User: The target is the bacterial (NiFe) hydrogenase maturation protein HypC: MCLAIPAKVVTIDRSMAKVDMMGNERVVSIDLVPEVTIGEYVLVHAGFAIGIIDAESAKETEELLLEVAMAYEEE

The starting antibody Fv is: VH: EVKLVESGPELKKPGETVKISCKASGFTSTLYTTNWVKQAPGKGLKWMGWIITVIGEPTYADDFKGRFAFSLETSASTAYLQINNLKNEDTATYFCARLNLNQFYFEYWGQGTTLTVSS VL: DIVMTQAPATLSVTPGDRVSLSCRASQSVGRLLYWYQQKSHESPRLLLKYRTKLDSGIPSRFSGSGSGSDFTLTINSVEPEDVGMYYCQNTVGETATFGGGTKLEIK

Predicted structure:
């Protein structure tokens, strides 16, 4: 499990958000980043959005994490 | 200027406690871990663990679960490494280093704190 | 967790030599592989990130290669100021494991 995983905010309901985390839907707390808006990217750790990051940074991080996951899998 | 400045050298006896500080300045983001790295005399770098700057959550490497504690003083932009019940094998240089949470490398390093533990 | 193995432990060279330092990970680490230099009595500094990308201000005589679990740091033409320790590191998962290091020295 990685320390922090980028995710795109899809919907917000009070203190919770549905996010697209590398192609998978997850529900995370946004208590730590209440200013976040739909369409922004966050870093997720242990079910919490811990900070807002720009889309370019999120994409780069996703690519790094996908390469580790794909390299680890045997096809 | 972005930098990490650690506290000065420590000379201690076995059984005592030490608290090493790492003050951050010039950082504009809180999306870092602060890491502690041990280097015993003549030895390599050994990662001790990290603390997530934004939430203060520590993670310890297996060899450092016990007598070691990481903490933060956010108002002073300072991280701490505390070592309880000091042993001779704790003699080492201790570095703090910051890893950016979306880049995953140690971008900034403190200058190191030398700790000598002897009877 | 991931064990990082570096070889050789010591490398004695003449200025101008082309040298290669080996790093092997016990499992694949993707691009989460980094190289650090530590000169005597100094803090480590980042040389290469993501296997091959030079950090800002690092001379172009340094280069990185490899994939999967086998990686190489190459110094195209060693200079006297390159004396020191070289460490590889991965940051896969929630750990940050270093290799044992390679000492580079001038004959």

Expert: All structures and binding effects discussed here are computed, not measured.

User: I number each chain sequentially and mark antibody residues VH or VL; unmarked residues are HypC's. The first candidate has VH N102->V and VL T95->R. The asparagine touches L43 and T61, with a backbone hydrogen bond to T61, while the threonine has no stable contact. What happens?

Expert: It is predicted to bind more tightly and becomes the parent. The valine keeps the backbone bond and rests against S57, while VH Q103 and VL Y50 gain hydrogen bonds to E60. Those bonds may help, but neither mutation can be credited alone.

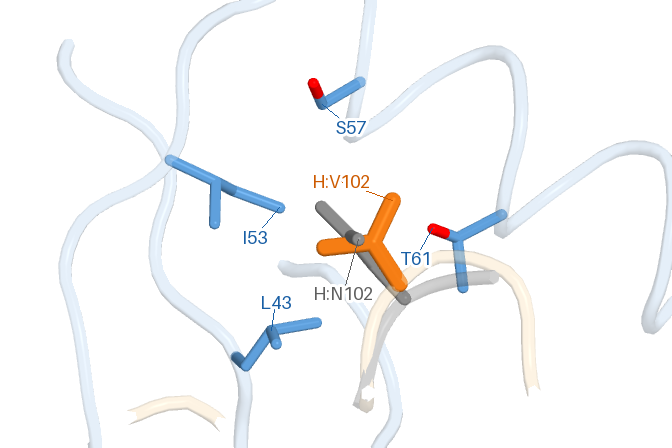
VH N102->V is shown near L43, S57 and T61, with the old side chain gray, the new one orange and target residues blue. Here and below, any dashes link polar atoms that lie close in one sampled model; only those that persist from model to model count as bonds in the text.

User: What about VH F104->L with VL T91->N? The phenylalanine lies against T61 and L65, and the threonine makes no lasting contact.

Expert: The modelled interface improves, and both mutations carry forward. The leucine only grazes T61, L64 and L65, the asparagine stays unengaged, and VH Q103 loses E60, so the contacts do not explain the gain.

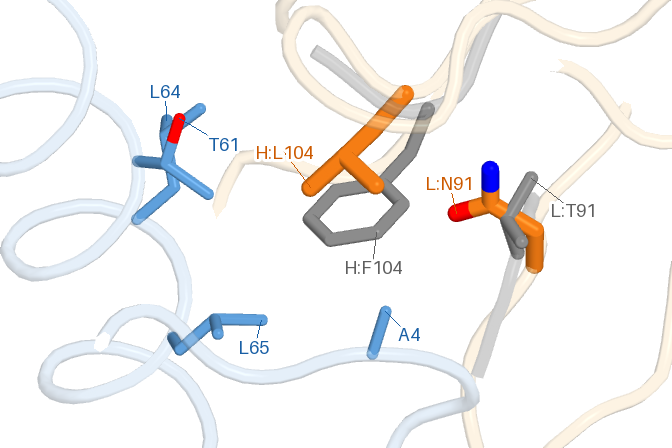
VH F104->L and VL T91->N appear with A4, T61, L64 and L65.

User: Next come VH L31->I, VL Y50->E and VL E94->Y. The leucine touches L43, I50 and G51, the tyrosine L64, and the glutamate C2 and L3.

Expert: These are predicted to weaken binding greatly. Although VL Y94 adds M1, the isoleucine loses I50 and G51, and VL E50 sits near the likewise negative E60. Lost packing and charge repulsion probably both contribute.

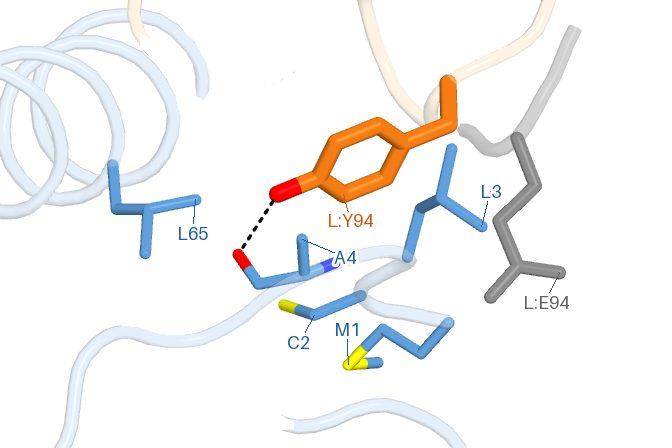
VL E94->Y is shown with M1, C2 and L3.

User: How about VH V54->I with VL L32->I, VL G93->I and VL E94->L? The valine contacts I50, the leucine L64 and V68, and the glutamate C2 and L3. The glycine's backbone hydrogen-bonds to that of M1.

Expert: The combination is computed to be highly unfavorable. VH I54 adds target L32, but VL I32 loses V68 and VL I93 loses the M1 bond. A branched residue may be unable to adopt the backbone shape that glycine allows.

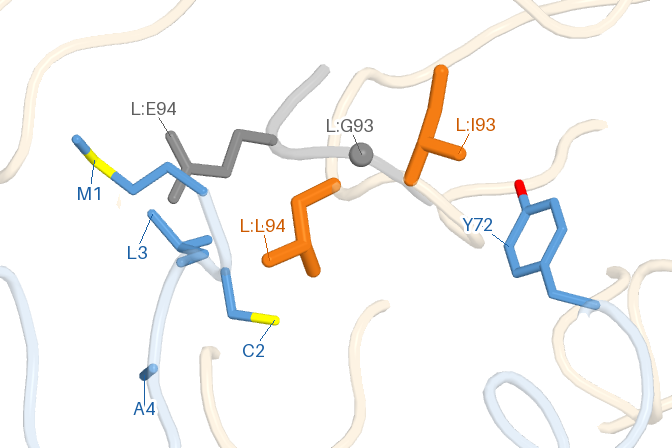
VL E94->L and VL G93->I appear with M1, C2, L3 and Y72.

User: And VL K53->E with VL E94->G? The lysine has no stable contact, while the glutamate touches C2 and L3.

Expert: Predicted binding is essentially unchanged, so the parent stays. The glycine merely brushes M1, C2 and L3, suggesting that the glutamate side chain is dispensable.

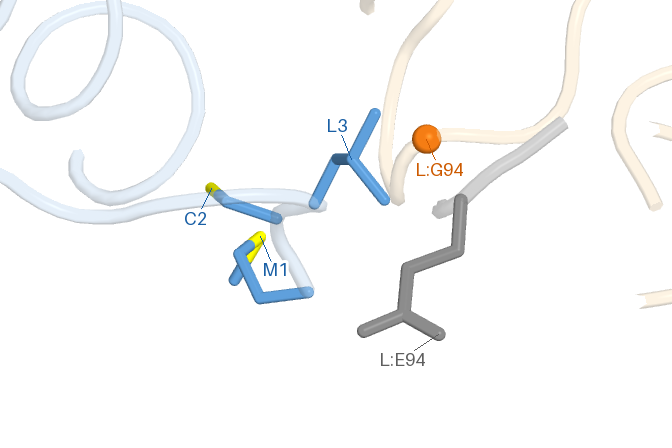
VL E94->G is shown beside M1, C2 and L3.

User: Consider VH W50->F, VH L104->Y and VL G93->T. The tryptophan rests on L3, the leucine grazes T61, L64 and L65, and the glycine bonds to M1.

Expert: This candidate is predicted to bind more weakly. The phenylalanine keeps L3 and the tyrosine hydrogen-bonds to the A4 backbone, but the M1 bond disappears and VL V92 leaves V68. Those losses may outweigh the new bond.

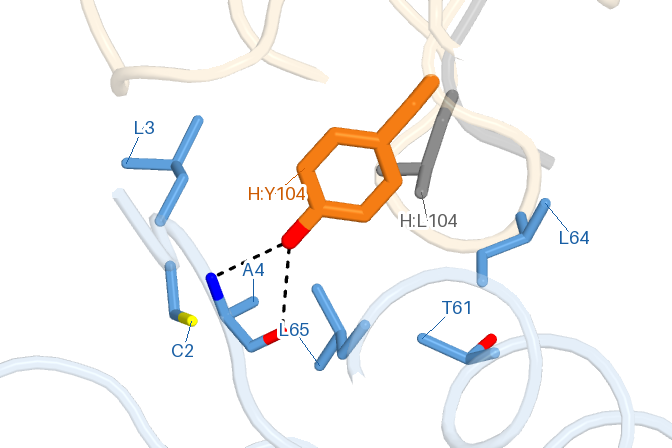
VH L104->Y appears with A4, T61, L64 and L65.

User: What do VH V54->W, VH L101->N and VL V29->I do? The original residues touch I50, L3 and, faintly, V68, respectively.

Expert: They are predicted to diminish binding sharply, and no reliable bound arrangement emerges. Crowding by tryptophan or a polar asparagine beside hydrophobic L3 could be responsible, though that is conjecture.

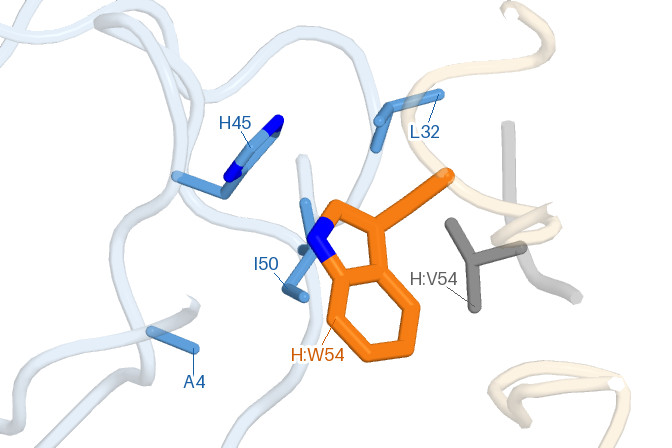
VH V54->W is laid onto the parent's pose near target L32, H45 and I50.

User: What about VH W50->L and VL G30->F? The tryptophan contacts L3, and the glycine skims V68.

Expert: The modelled interface deteriorates badly. Yet the leucine retains L3 and the phenylalanine covers E67, V68 and A71, so the contacts offer no clear cause. Losing the broad tryptophan ring or glycine's flexibility might matter.

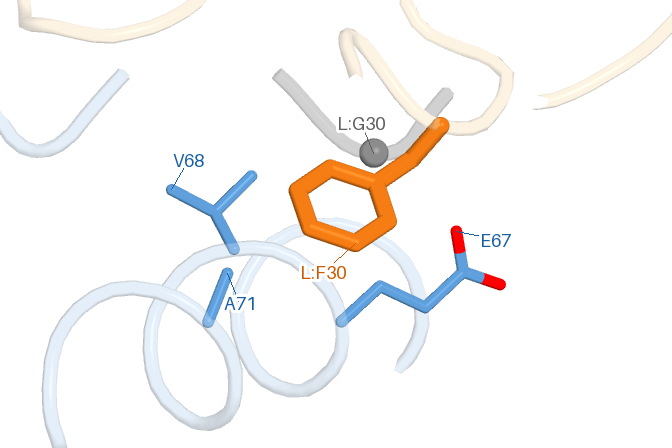
VL G30->F is shown with E67, V68 and A71.

User: Take VH I52->Y, VH L104->S, VL V29->L and VL R31->K. The isoleucine touches L3 and H45, and the leucine and valine graze the helical stretch from T61 to V68. The arginine lies against L64 and forms a salt bridge with E67.

Expert: This candidate is predicted to bind far more weakly. Its placement on HypC is too uncertain to read contacts or blame any one mutation.

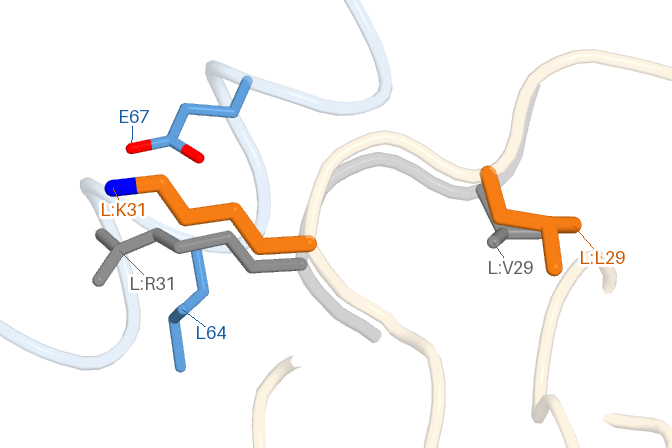
VL R31->K and VL V29->L are overlaid on the parent's pose beside L64 and E67.

User: How do VH L31->N and VL S28->W fare? The leucine contacts L43, I50 and G51, while the serine lightly meets A71 and E75.

Expert: The pair is computed to be unfavorable. The tryptophan gains A71 packing and a backbone hydrogen bond to Y72, but the asparagine keeps only L43, and VL R31 loses its packing against E67. A polar amide probably suits the hydrophobic strand surface poorly.

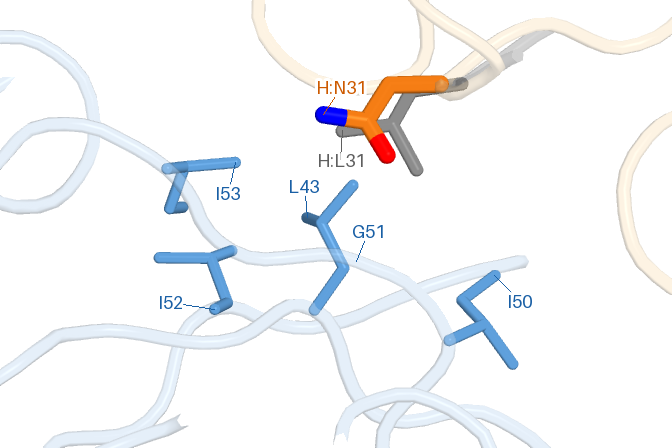
VH L31->N appears with L43, I50 and G51.

User: And VH V102->L with VL Y50->S? The valine's backbone bonds to T61, and the tyrosine leans on L64.

Expert: These are predicted to weaken binding. The leucine keeps the bond and adds L43 and I53, but the serine hardly reaches L64, and VH L31 loses G51. Removing the ring from L64 plausibly costs more than the leucine gains.

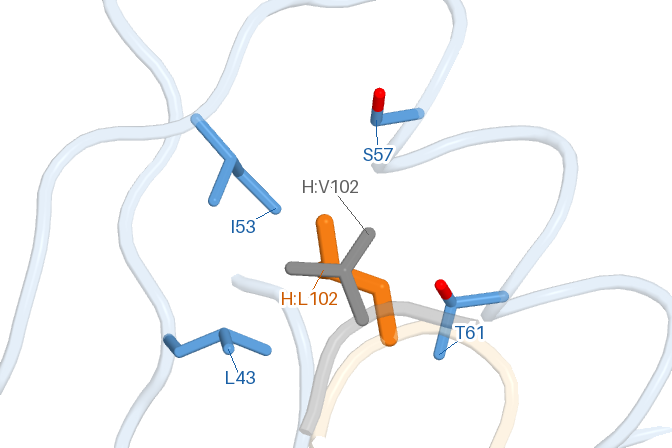
VH V102->L is shown with L43, I53, S57 and T61.

User: What of VH T33->A, VL G30->A and VL E94->R? The threonine brushes L3, the glycine brushes V68, and the glutamate contacts C2 and L3.

Expert: The modelled interface deteriorates greatly. VL A30 reaches E67, while the arginine trades C2 and L3 for M1. Since glycine is tolerated at VL 94, added bulk or positive charge there, or replacing VL G30, seems a likelier cause than that lost packing.

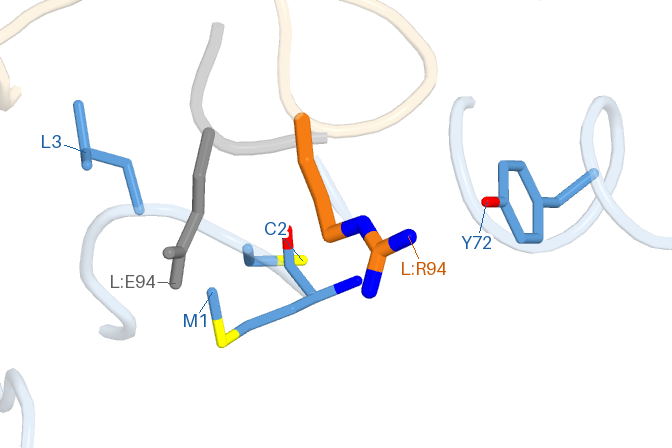
VL E94->R appears with M1, C2, L3 and Y72.

User: Next are VH E57->Q and VL E94->V. The first glutamate hydrogen-bonds to H45, and the second touches C2 and L3.

Expert: Together they are predicted to diminish binding. The valine gains a backbone bond with M1, but the glutamine loses H45. The histidine may prefer a charged acceptor to a neutral amide.

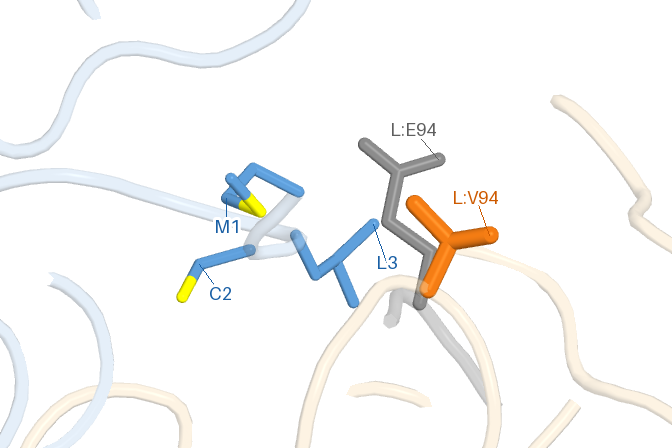
VL E94->V is shown beside M1, C2 and L3.

User: How about VH S29->D, VH I52->L and VH Q103->K? Only the isoleucine has stable contacts, with L3 and H45.

Expert: This set is predicted to boost binding and gives the new parent. The leucine keeps only H45, the lysine grazes L64, and the aspartate stays unengaged. The benefit may be indirect, as VH L104 settles against T61 and VL S28 hydrogen-bonds to E75.

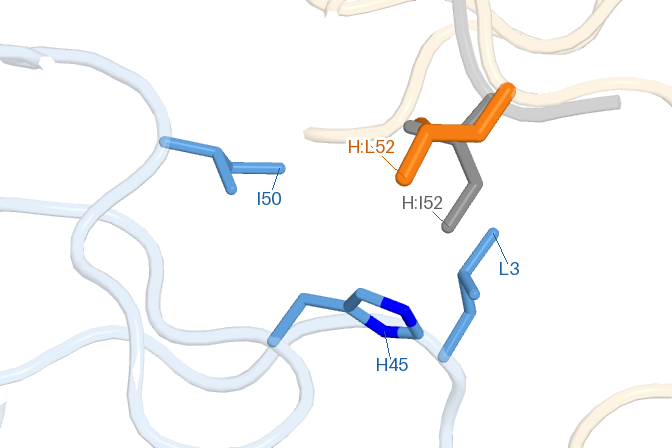
VH I52->L appears with L3, H45 and I50.

User: And VH P58->T with VL L33->F, VL L54->R and VL E94->G? Of these, just the glutamate steadily touches HypC, at L3.

Expert: The combination is computed to be favorable, and all four are kept. The glycine skims M1 and L3, the others make no lasting contact, and VH E57 now also packs against H45. Replacing the neighboring proline may let that glutamate settle, though no candidate isolates this.

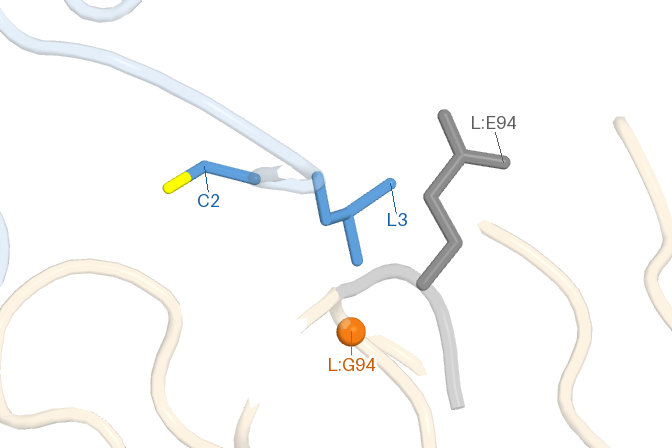
VL E94->G is shown with C2 and L3.

User: What about VH L31->F and VL G93->D? The leucine rests on I50 and G51, and the glycine pairs backbones with M1.

Expert: The candidate is predicted to bind more weakly. The phenylalanine shifts to L43 and I53, the aspartate exchanges backbone pairing for side-chain hydrogen bonds to M1 and Y72, and VH L104 loses T61. The new contacts apparently fail to compensate.

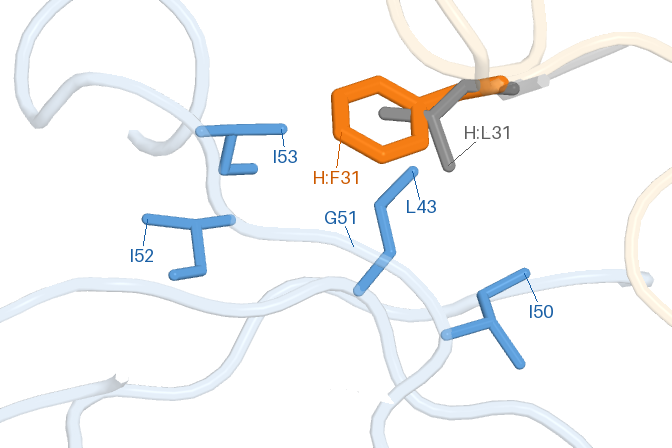
VH L31->F appears with L43, I50, G51 and I53.

User: Which design is best overall?

Expert: It carries S29->D, I52->L, P58->T, N102->V, Q103->K and F104->L in VH, and L33->F, L54->R, T91->N, E94->G and T95->R in VL. It has a confidently modelled interface and is predicted to bind far more tightly than the starting Fv.

Its sequence is: VH: EVKLVESGPELKKPGETVKISCKASGFTDTLYTTNWVKQAPGKGLKWMGWILTVIGETTYADDFKGRFAFSLETSASTAYLQINNLKNEDTATYFCARLNLVKLYFEYWGQGTTLTVSS VL: DIVMTQAPATLSVTPGDRVSLSCRASQSVGRLFYWYQQKSHESPRLLLKYRTKRDSGIPSRFSGSGSGSDFTLTINSVEPEDVGMYYCQNNVGGRATFGGGTKLEIK

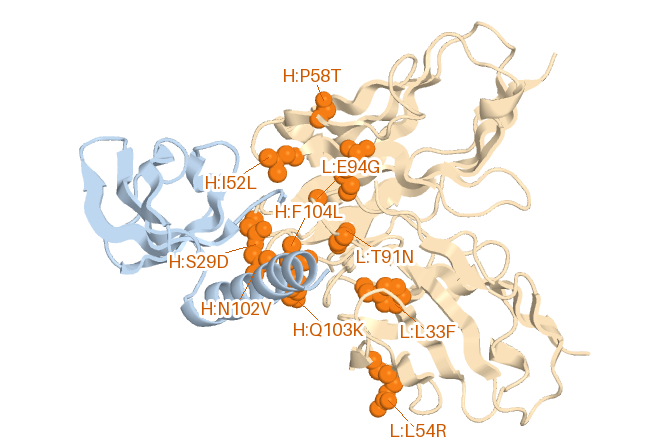
The final complex shows HypC in pale blue and the Fv in pale orange, with side chains that differ from the start as orange spheres.

User: What does HypC want from a binder?

Expert: The predictions favor hydrophobic coverage of three areas. VH W50 and VH L101 cover L3 near the N-terminus. VH L31, VH L52 and VH V54 meet the strands at H45, I50 and G51. VH L104, VL L32, VL Y50 and VL V92 line the helical surface around L64, L65 and V68.

They also favor polar anchors: glutamate at VH 57 for H45, arginine at VL 31 for E67, glutamine at VL 27 for Y72, serine at VL 28 for E75, and backbone bonds from VH V102 to T61 and VL G93 to M1.

Because the mutations come in groups, the cautions are tentative. The predictions favor keeping leucine at VH 31, tryptophan at VH 50 and glycine at VL 30 and VL 93, while avoiding negative charge beside E60 and hydrophobic or bulky replacements at VL 94.